# An antibody Fv against a bacterial anti-sigma factor antagonist

An aspartate, next to a glycine in a helical stretch, lies at the heart of this site on a bacterial anti-sigma factor antagonist. The binder is an antibody Fv, numbered sequentially along each chain.

Target: MQTLLIRPRKTQLETTAILQPQGSLTNNSVTWFIHQVNAAVMSEKHFSVVIDMNQVDSIDSAGLMAIVNAMKLAQRANKRFCLCSVPRSVSMILELTQLDGVLEIFESISELDSIFEIAA

Starting Fv: VH: DVQLQQSGAELVRPGASVKLSCKASGYFAELLDRHWVKQTPVHGLEWIGAIDMFTGKTAYSQKFKGKATKTADKSSSTAYMELRSLTSEDSAVYYCTIYYRSSRSLAYWGQGTLVTVSS VL: DIVMTQSPKSMSMSVGERVTLSCKASENVNKYLSWYQQKPEQSPKLLIYGASKRHTGVPDRFTGSGSATDFTLTLSSVQAEDLADYYCGQGGSYPITFGAGTKLELK

Predicted structure:
Amino acid sequence: MQTLLIRPRKTQLETTAILQPQGSLTNNSVTWFIHQVNAAVMSEKHFSVVIDMNQVDSIDSAGLMAIVNAMKLAQRANKRFCLCSVPRSVSMILELTQLDGVLEIFESISELDSIFEIAA
Amino acid sequence: DVQLQQSGAELVRPGASVKLSCKASGYFAELLDRHWVKQTPVHGLEWIGAIDMFTGKTAYSQKFKGKATKTADKSSSTAYMELRSLTSEDSAVYYCTIYYRSSRSLAYWGQGTLVTVSS
Amino acid sequence: DIVMTQSPKSMSMSVGERVTLSCKASENVNKYLSWYQQKPEQSPKLLIYGASKRHTGVPDRFTGSGSATDFTLTLSSVQAEDLADYYCGQGGSYPITFGAGTKLELK
């Protein structure tokens, strides 16, 4: 058994789509995000999708459902879907809704190089 | 807020099969991964495997391949594990647990189901 | 499979004493190390995740530390209700594996 299971290859970032929404992920602002994330999940150029939440300052039920639906789409496409850099205001909402149990989350984008593993 | 309810104790004969259940309640409970853990005095805690409740994809510890089969009923947020060809080695407490992908930990545990295999 | 080795196997303590439990992994598990408490006749409960983060409702006297392969759980002042078996487990890769446990008893 090789250690490839716990060490990402250097090219993993090259096959990862990274999306950085800014501001609010709410009913009035989420449509562009939905379009972009669905395109990234369905693209044959990427094996994983990461949403960098560093610049998201608020989220409502529409934003939460957009993220959940993107995760479901990625799972059906056999692709990894992760969040990173989730601000405390957003992480509190994820905890209240149990989505912190459902969503794979990293503290920062720099962890992607060292933590990618073969999904079961 | 996540609650797990496992099925009741089982007393069974060698060679039989048993199907254990684990129902989760709470927000998005139908999307939370179910993991199963066996506990015996001899071997301690042993991870059996996992099931993705949304996709139905499974993973098994090598030791339990062929012994355990996991299925899911997404609409009722209930995971099932069938143990077949029971022997005395299968007598144990079987826990259903919730794996949290953010913490990568078994965050919630059911009450356990005692399975006793006796001749 | 990643082997988790716990020490000591058991420990007798008086209320108020400081306790340190050790957990060593055979391979780097990053921070994906958890501590579980199991009281008699009960199921395990998560105490610590991510090596050092307390699960909801866990008292401040429980402190986790370490990374990569060497981890500790410290109780700053043992209480009577802390009598239990303590298990470490890694959850970063399959198969998820556990240590053999440390039994904490009162004198």

Every structure and outcome here is computed, not measured. Each design is compared with the parent, the best design so far.

## VH L31D

If VH L31D were adopted, would it be worth keeping?

Prediction: No, binding declines sharply. In CDR-H1, leucine rests against target K72 and V102. Aspartate only grazes V102, and the Fv repositions. The spot probably needs a hydrophobic side chain, despite the nearby lysine.

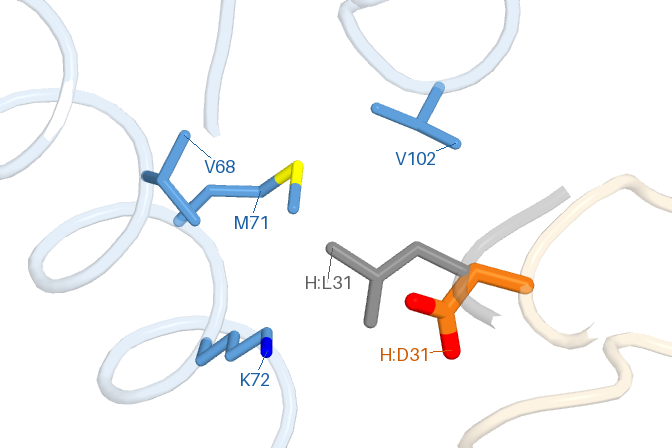
VH L31D near target K72 and V102, with the old side chain gray, the new one orange and target residues blue. These views use one predicted model apiece and draw its polar contacts as dashes; the text counts only contacts that most of the models share.

## VL Y32F

Which binds more strongly, VL Y32F or the parent?

Prediction: Neither; they look equivalent, so the parent stays. This CDR-L1 tyrosine brushes target F106 and I115, while phenylalanine settles against I115. The hydroxyl seems dispensable.

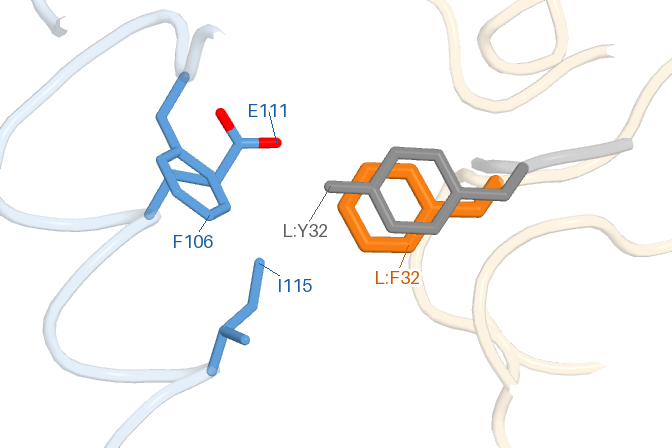
VL Y32F near target F106, E111 and I115.

## VL G92F

Is VL G92F worth making?

Prediction: Probably, yes; binding improves, and this becomes the parent. The CDR-L3 glycine has no lasting target contact. Phenylalanine lightly touches target I118, while VH R104 loses its hydrogen bond to the target I105 backbone. Added hydrophobic surface may help, but so light a touch explains little.

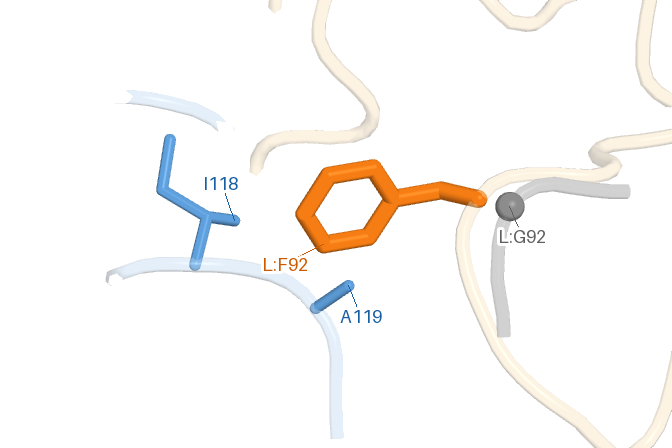
VL G92F near target I118 and A119.

## VL Y94R

In what direction, if any, would VL Y94R move binding?

Prediction: It stays put, and so does the parent. Neither side chain at this CDR-L3 position holds a target contact. Elsewhere, VH F28 gains target V68 and VL Y32 loses target I115, perhaps an even trade.

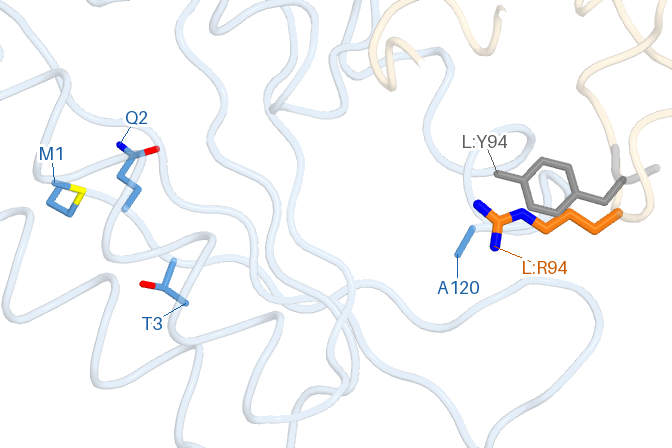
VL Y94R near target M1, Q2, T3 and A120.

## VH Y99N

Does VH Y99N lose or gain affinity?

Prediction: It loses a great deal. The CDR-H3 tyrosine only skims target G101, and asparagine makes no lasting contact. Yet the Fv shifts, parting VH V2 from target Q98 and VH L32 from G101. The ring may support the binding loops.

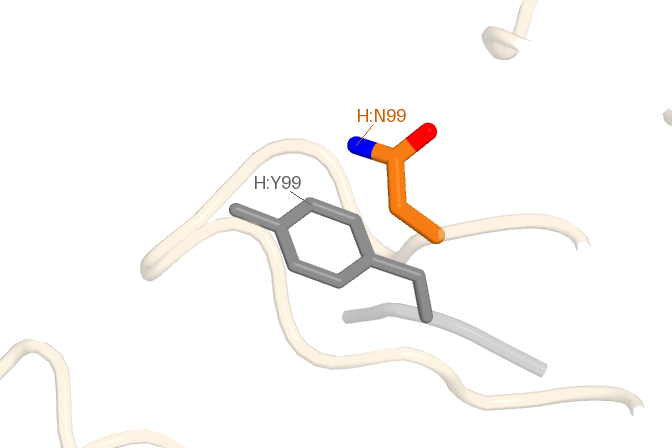
VH Y99N, with no target residue close enough to draw.

## VL Y94V

Does VL Y94V sacrifice binding strength?

Prediction: Yes, strength falls. Valine, like tyrosine, has no lasting target contact, but VH D52 and T55 both let go of target Q75. The effect looks indirect.

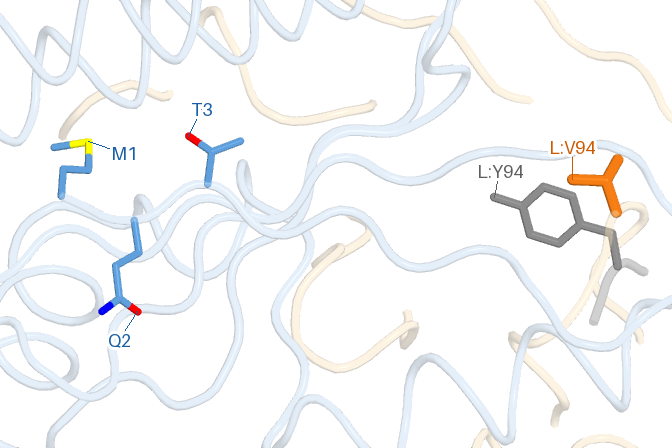
VL Y94V near target M1, Q2 and T3.

## VH Y100R

Would VH Y100R be worth keeping?

Prediction: No, binding declines steeply. This CDR-H3 tyrosine hydrogen-bonds to target Q98 and lies against D100 and G101. Arginine keeps all that and adds a salt bridge to D100, so the contacts do not explain the loss. A rigid ring may fit better than a flexible, charged chain.

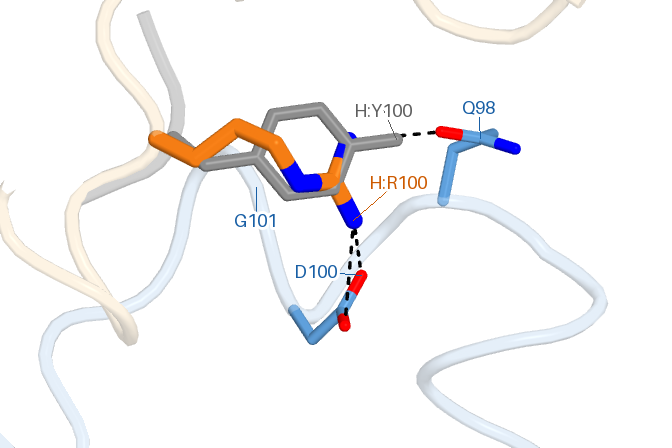
VH Y100R near target Q98, D100 and G101.

## VL Y94F

How does VL Y94F rank against the parent?

Prediction: The parent binds more strongly. Phenylalanine also stays clear of the target. VL Y32 gains a hydrogen bond to target E111, but VH D52 loses its bond to Q75. Since arginine is tolerated and valine is not, a polar tip may matter here.

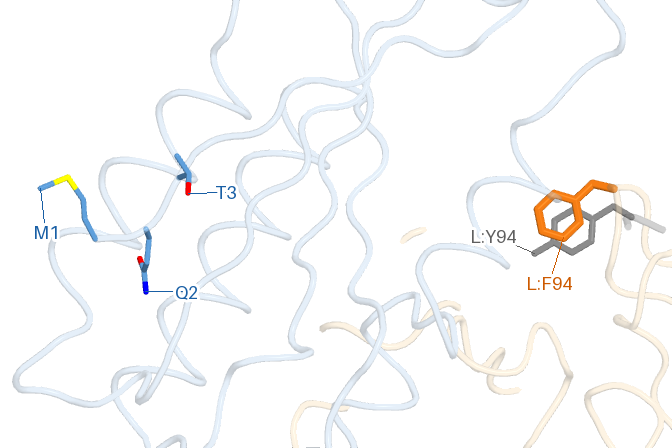
VL Y94F near target M1, Q2 and T3.

## VH T55I

Is VH T55I worth a try?

Prediction: Probably, yes; binding rises, making this the parent. Both residues at this CDR-H2 position lean on target Q75, and isoleucine may cover the glutamine's aliphatic stem better. The gain comes despite losing the hydrogen bond from VH K57 to target N78 and VL Y32's contact with target I115.

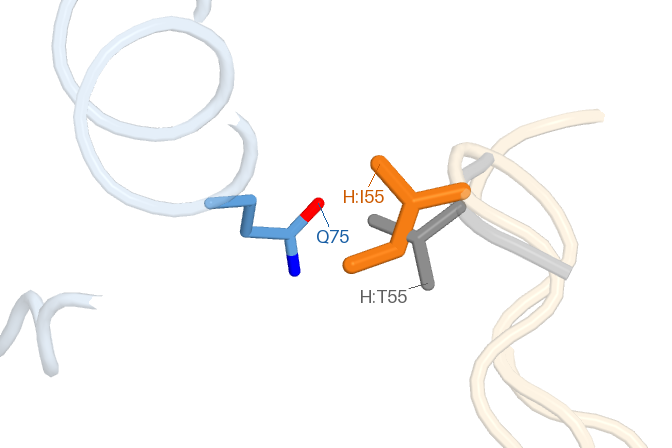
VH T55I beside target Q75.

## VH Y99R/VL Y94F

Which way would VH Y99R/VL Y94F move binding?

Prediction: Downward. VH R99 skims target G101 as tyrosine does, while VL F94 loses a faint touch on target A119. The bond from VH D52 to target Q75 disappears again. VL Y94F is unfavorable alone, so the arginine's share is unclear.

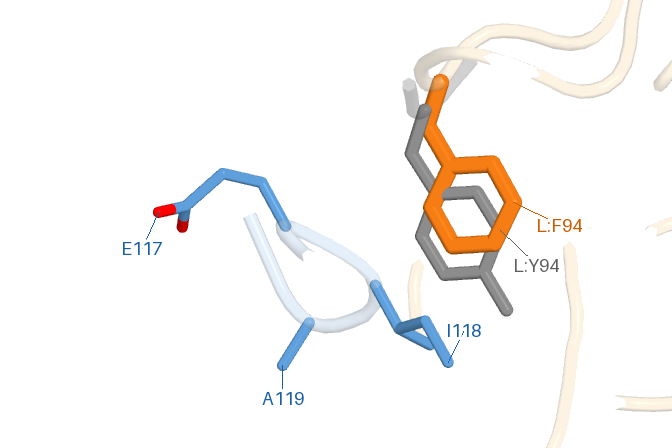
VL Y94F near target E117, I118 and A119.

## VH F28N/D52N

Could you tell me whether VH F28N/D52N loses or gains affinity?

Prediction: It gains affinity and becomes the parent. In CDR-H1, VH N28 trades phenylalanine's packing against target M65, T97 and L99 for a hydrogen bond to the T97 backbone. In CDR-H2, VH N52 keeps the bond to target Q75 without aspartate's charge. Either edit, or both, could be responsible.

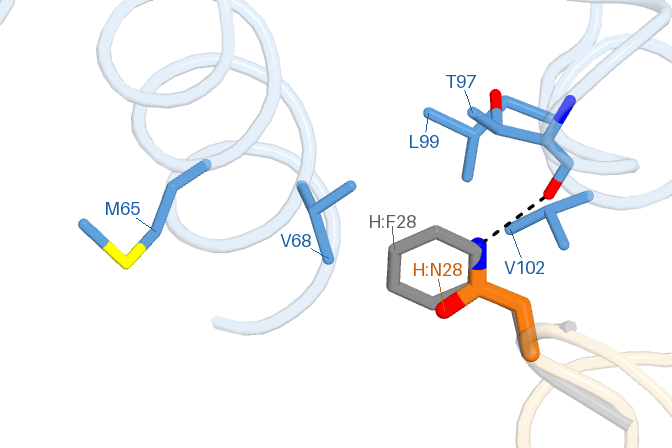
VH F28N near target M65, T97 and L99.

## VL Y32L

Does VL Y32L cost binding strength?

Prediction: Yes, heavily. Tyrosine now rests on target I115, and leucine loses that contact. VH R104 also releases target I118 and the F116 backbone. With phenylalanine tolerated earlier, a flat ring of this size probably suits the spot.

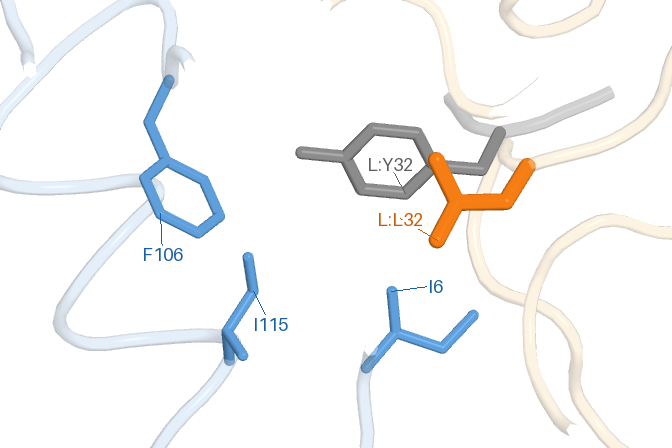
VL Y32L near target F106 and I115.

## VH Y27R/S102T

If VH Y27R/S102T were adopted, would it be worth keeping?

Prediction: No, binding drops a long way. In CDR-H1, VH R27 keeps tyrosine's contact with target T97 and adds a hydrogen bond to the L96 backbone. In CDR-H3, VH T102 still bonds to the target backbone, but loses serine's backbone-to-backbone pairing with D100 and L103. Its extra methyl may disturb that fit, though neither edit is tested alone.

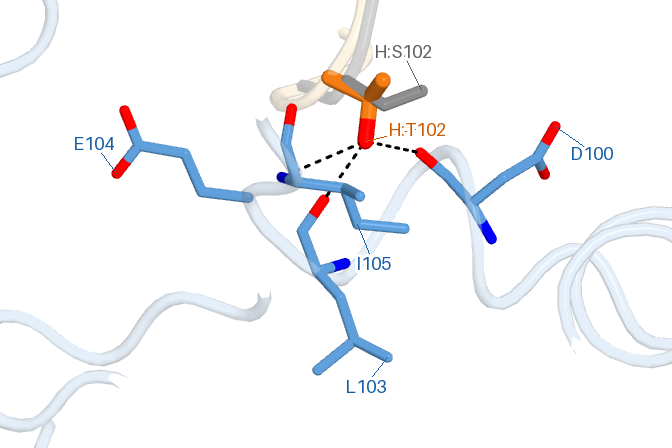
VH S102T near target D100, L103 and I105.

## VH T58S/VL G91V

Which binds more strongly, VH T58S/VL G91V or the parent?

Prediction: The parent does. In CDR-H2, VH S58 brushes target T3 and I118 instead of A120. In CDR-L3, VL V91 presses on target F116, where glycine only grazes I118. The Fv moves, and VH R104 loses its salt bridge to target E104. Valine may crowd the interface, but the edits cannot be separated.

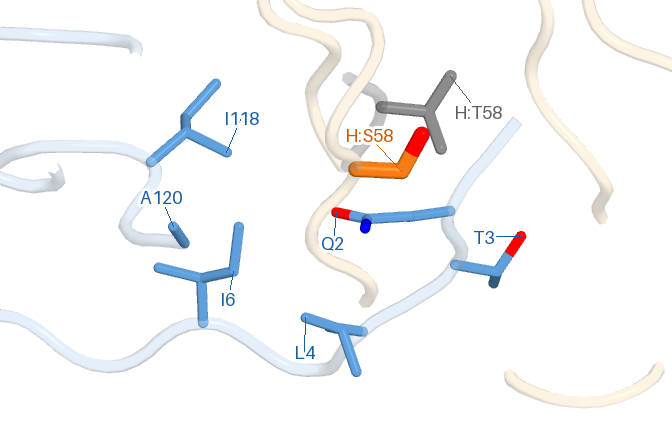
VH T58S near target T3, I118 and A120.

## VH N52L

Is VH N52L worth it?

Prediction: Probably not; binding falls. Leucine cannot hydrogen-bond to target Q75 and makes only a glancing contact. Aspartate and asparagine both form that bond, suggesting this position needs a polar partner for the glutamine.

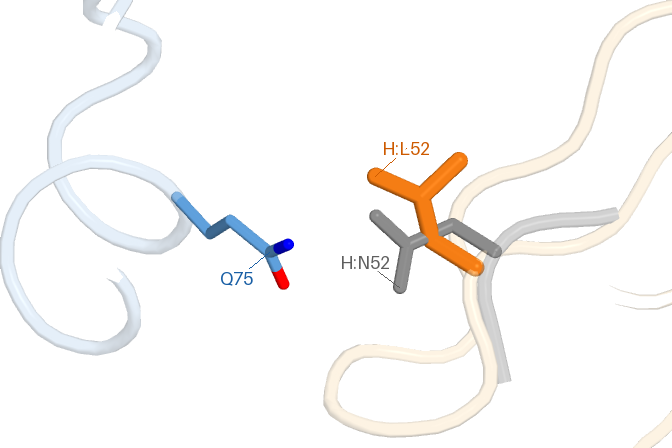
VH N52L beside target Q75.

## VH A59Q/VL Y32W

In what direction would VH A59Q/VL Y32W move binding?

Prediction: Downward. In CDR-H2, VH Q59 loses alanine's contact with target A120, and VL W32 loses tyrosine's contact with target I115. Both replacements may be too bulky, though their separate effects are unknown.

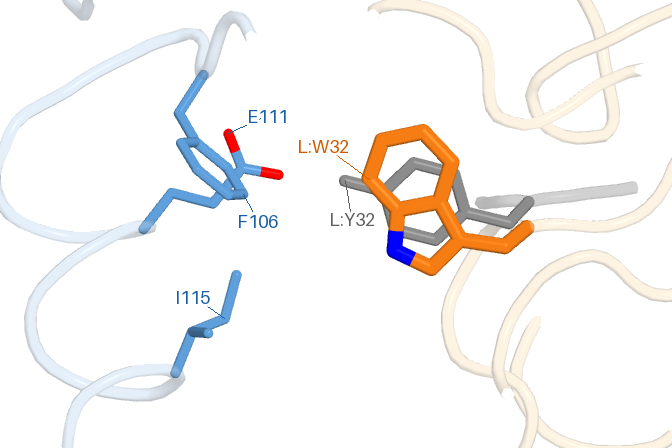
VL Y32W near target F106, E111 and I115.

## What this target wants

The best design carries VH F28N/T55I/D52N and VL G92F, and is predicted to bind far better than the start, with a confidently modelled interface.

Final Fv: VH: DVQLQQSGAELVRPGASVKLSCKASGYNAELLDRHWVKQTPVHGLEWIGAINMFIGKTAYSQKFKGKATKTADKSSSTAYMELRSLTSEDSAVYYCTIYYRSSRSLAYWGQGTLVTVSS VL: DIVMTQSPKSMSMSVGERVTLSCKASENVNKYLSWYQQKPEQSPKLLIYGASKRHTGVPDRFTGSGSATDFTLTLSSVQAEDLADYYCGQGFSYPITFGAGTKLELK

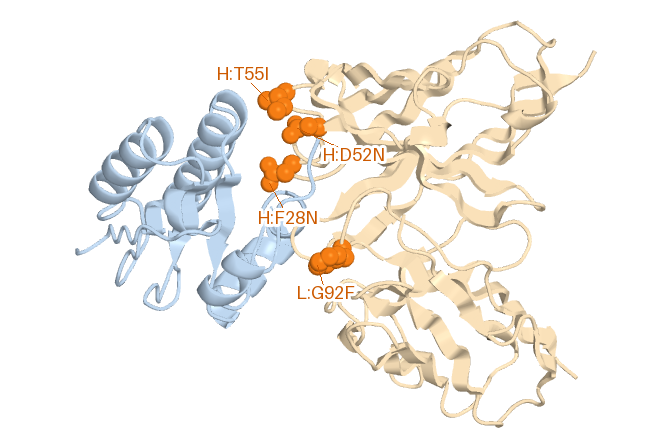
The final complex, with the target pale blue, the binder pale orange and side chains that differ from the start as orange spheres.

The predictions favor keeping the CDR-H3 core: VH Y100 over target Q98, D100 and G101, VH R101 and S102 paired with the target backbone, and VH R104 bridging to target E104. Tyrosine at VH 99 appears to support it.

Around that core, they favor leucine at VH 31 against target K72 and V102, and a hydrogen-bonding VH 52 beside a hydrophobic VH 55 at target Q75. Asparagines at VH 28 and 52 are favored as a pair. Near the target's C-terminal stretch, they favor tyrosine or phenylalanine at VL 32, phenylalanine at VL 92 and a polar-tipped VL 94.

They argue against an acid at VH 31, leucine at VH 52 or VL 32, and giving up the VH 100 ring for a salt bridge.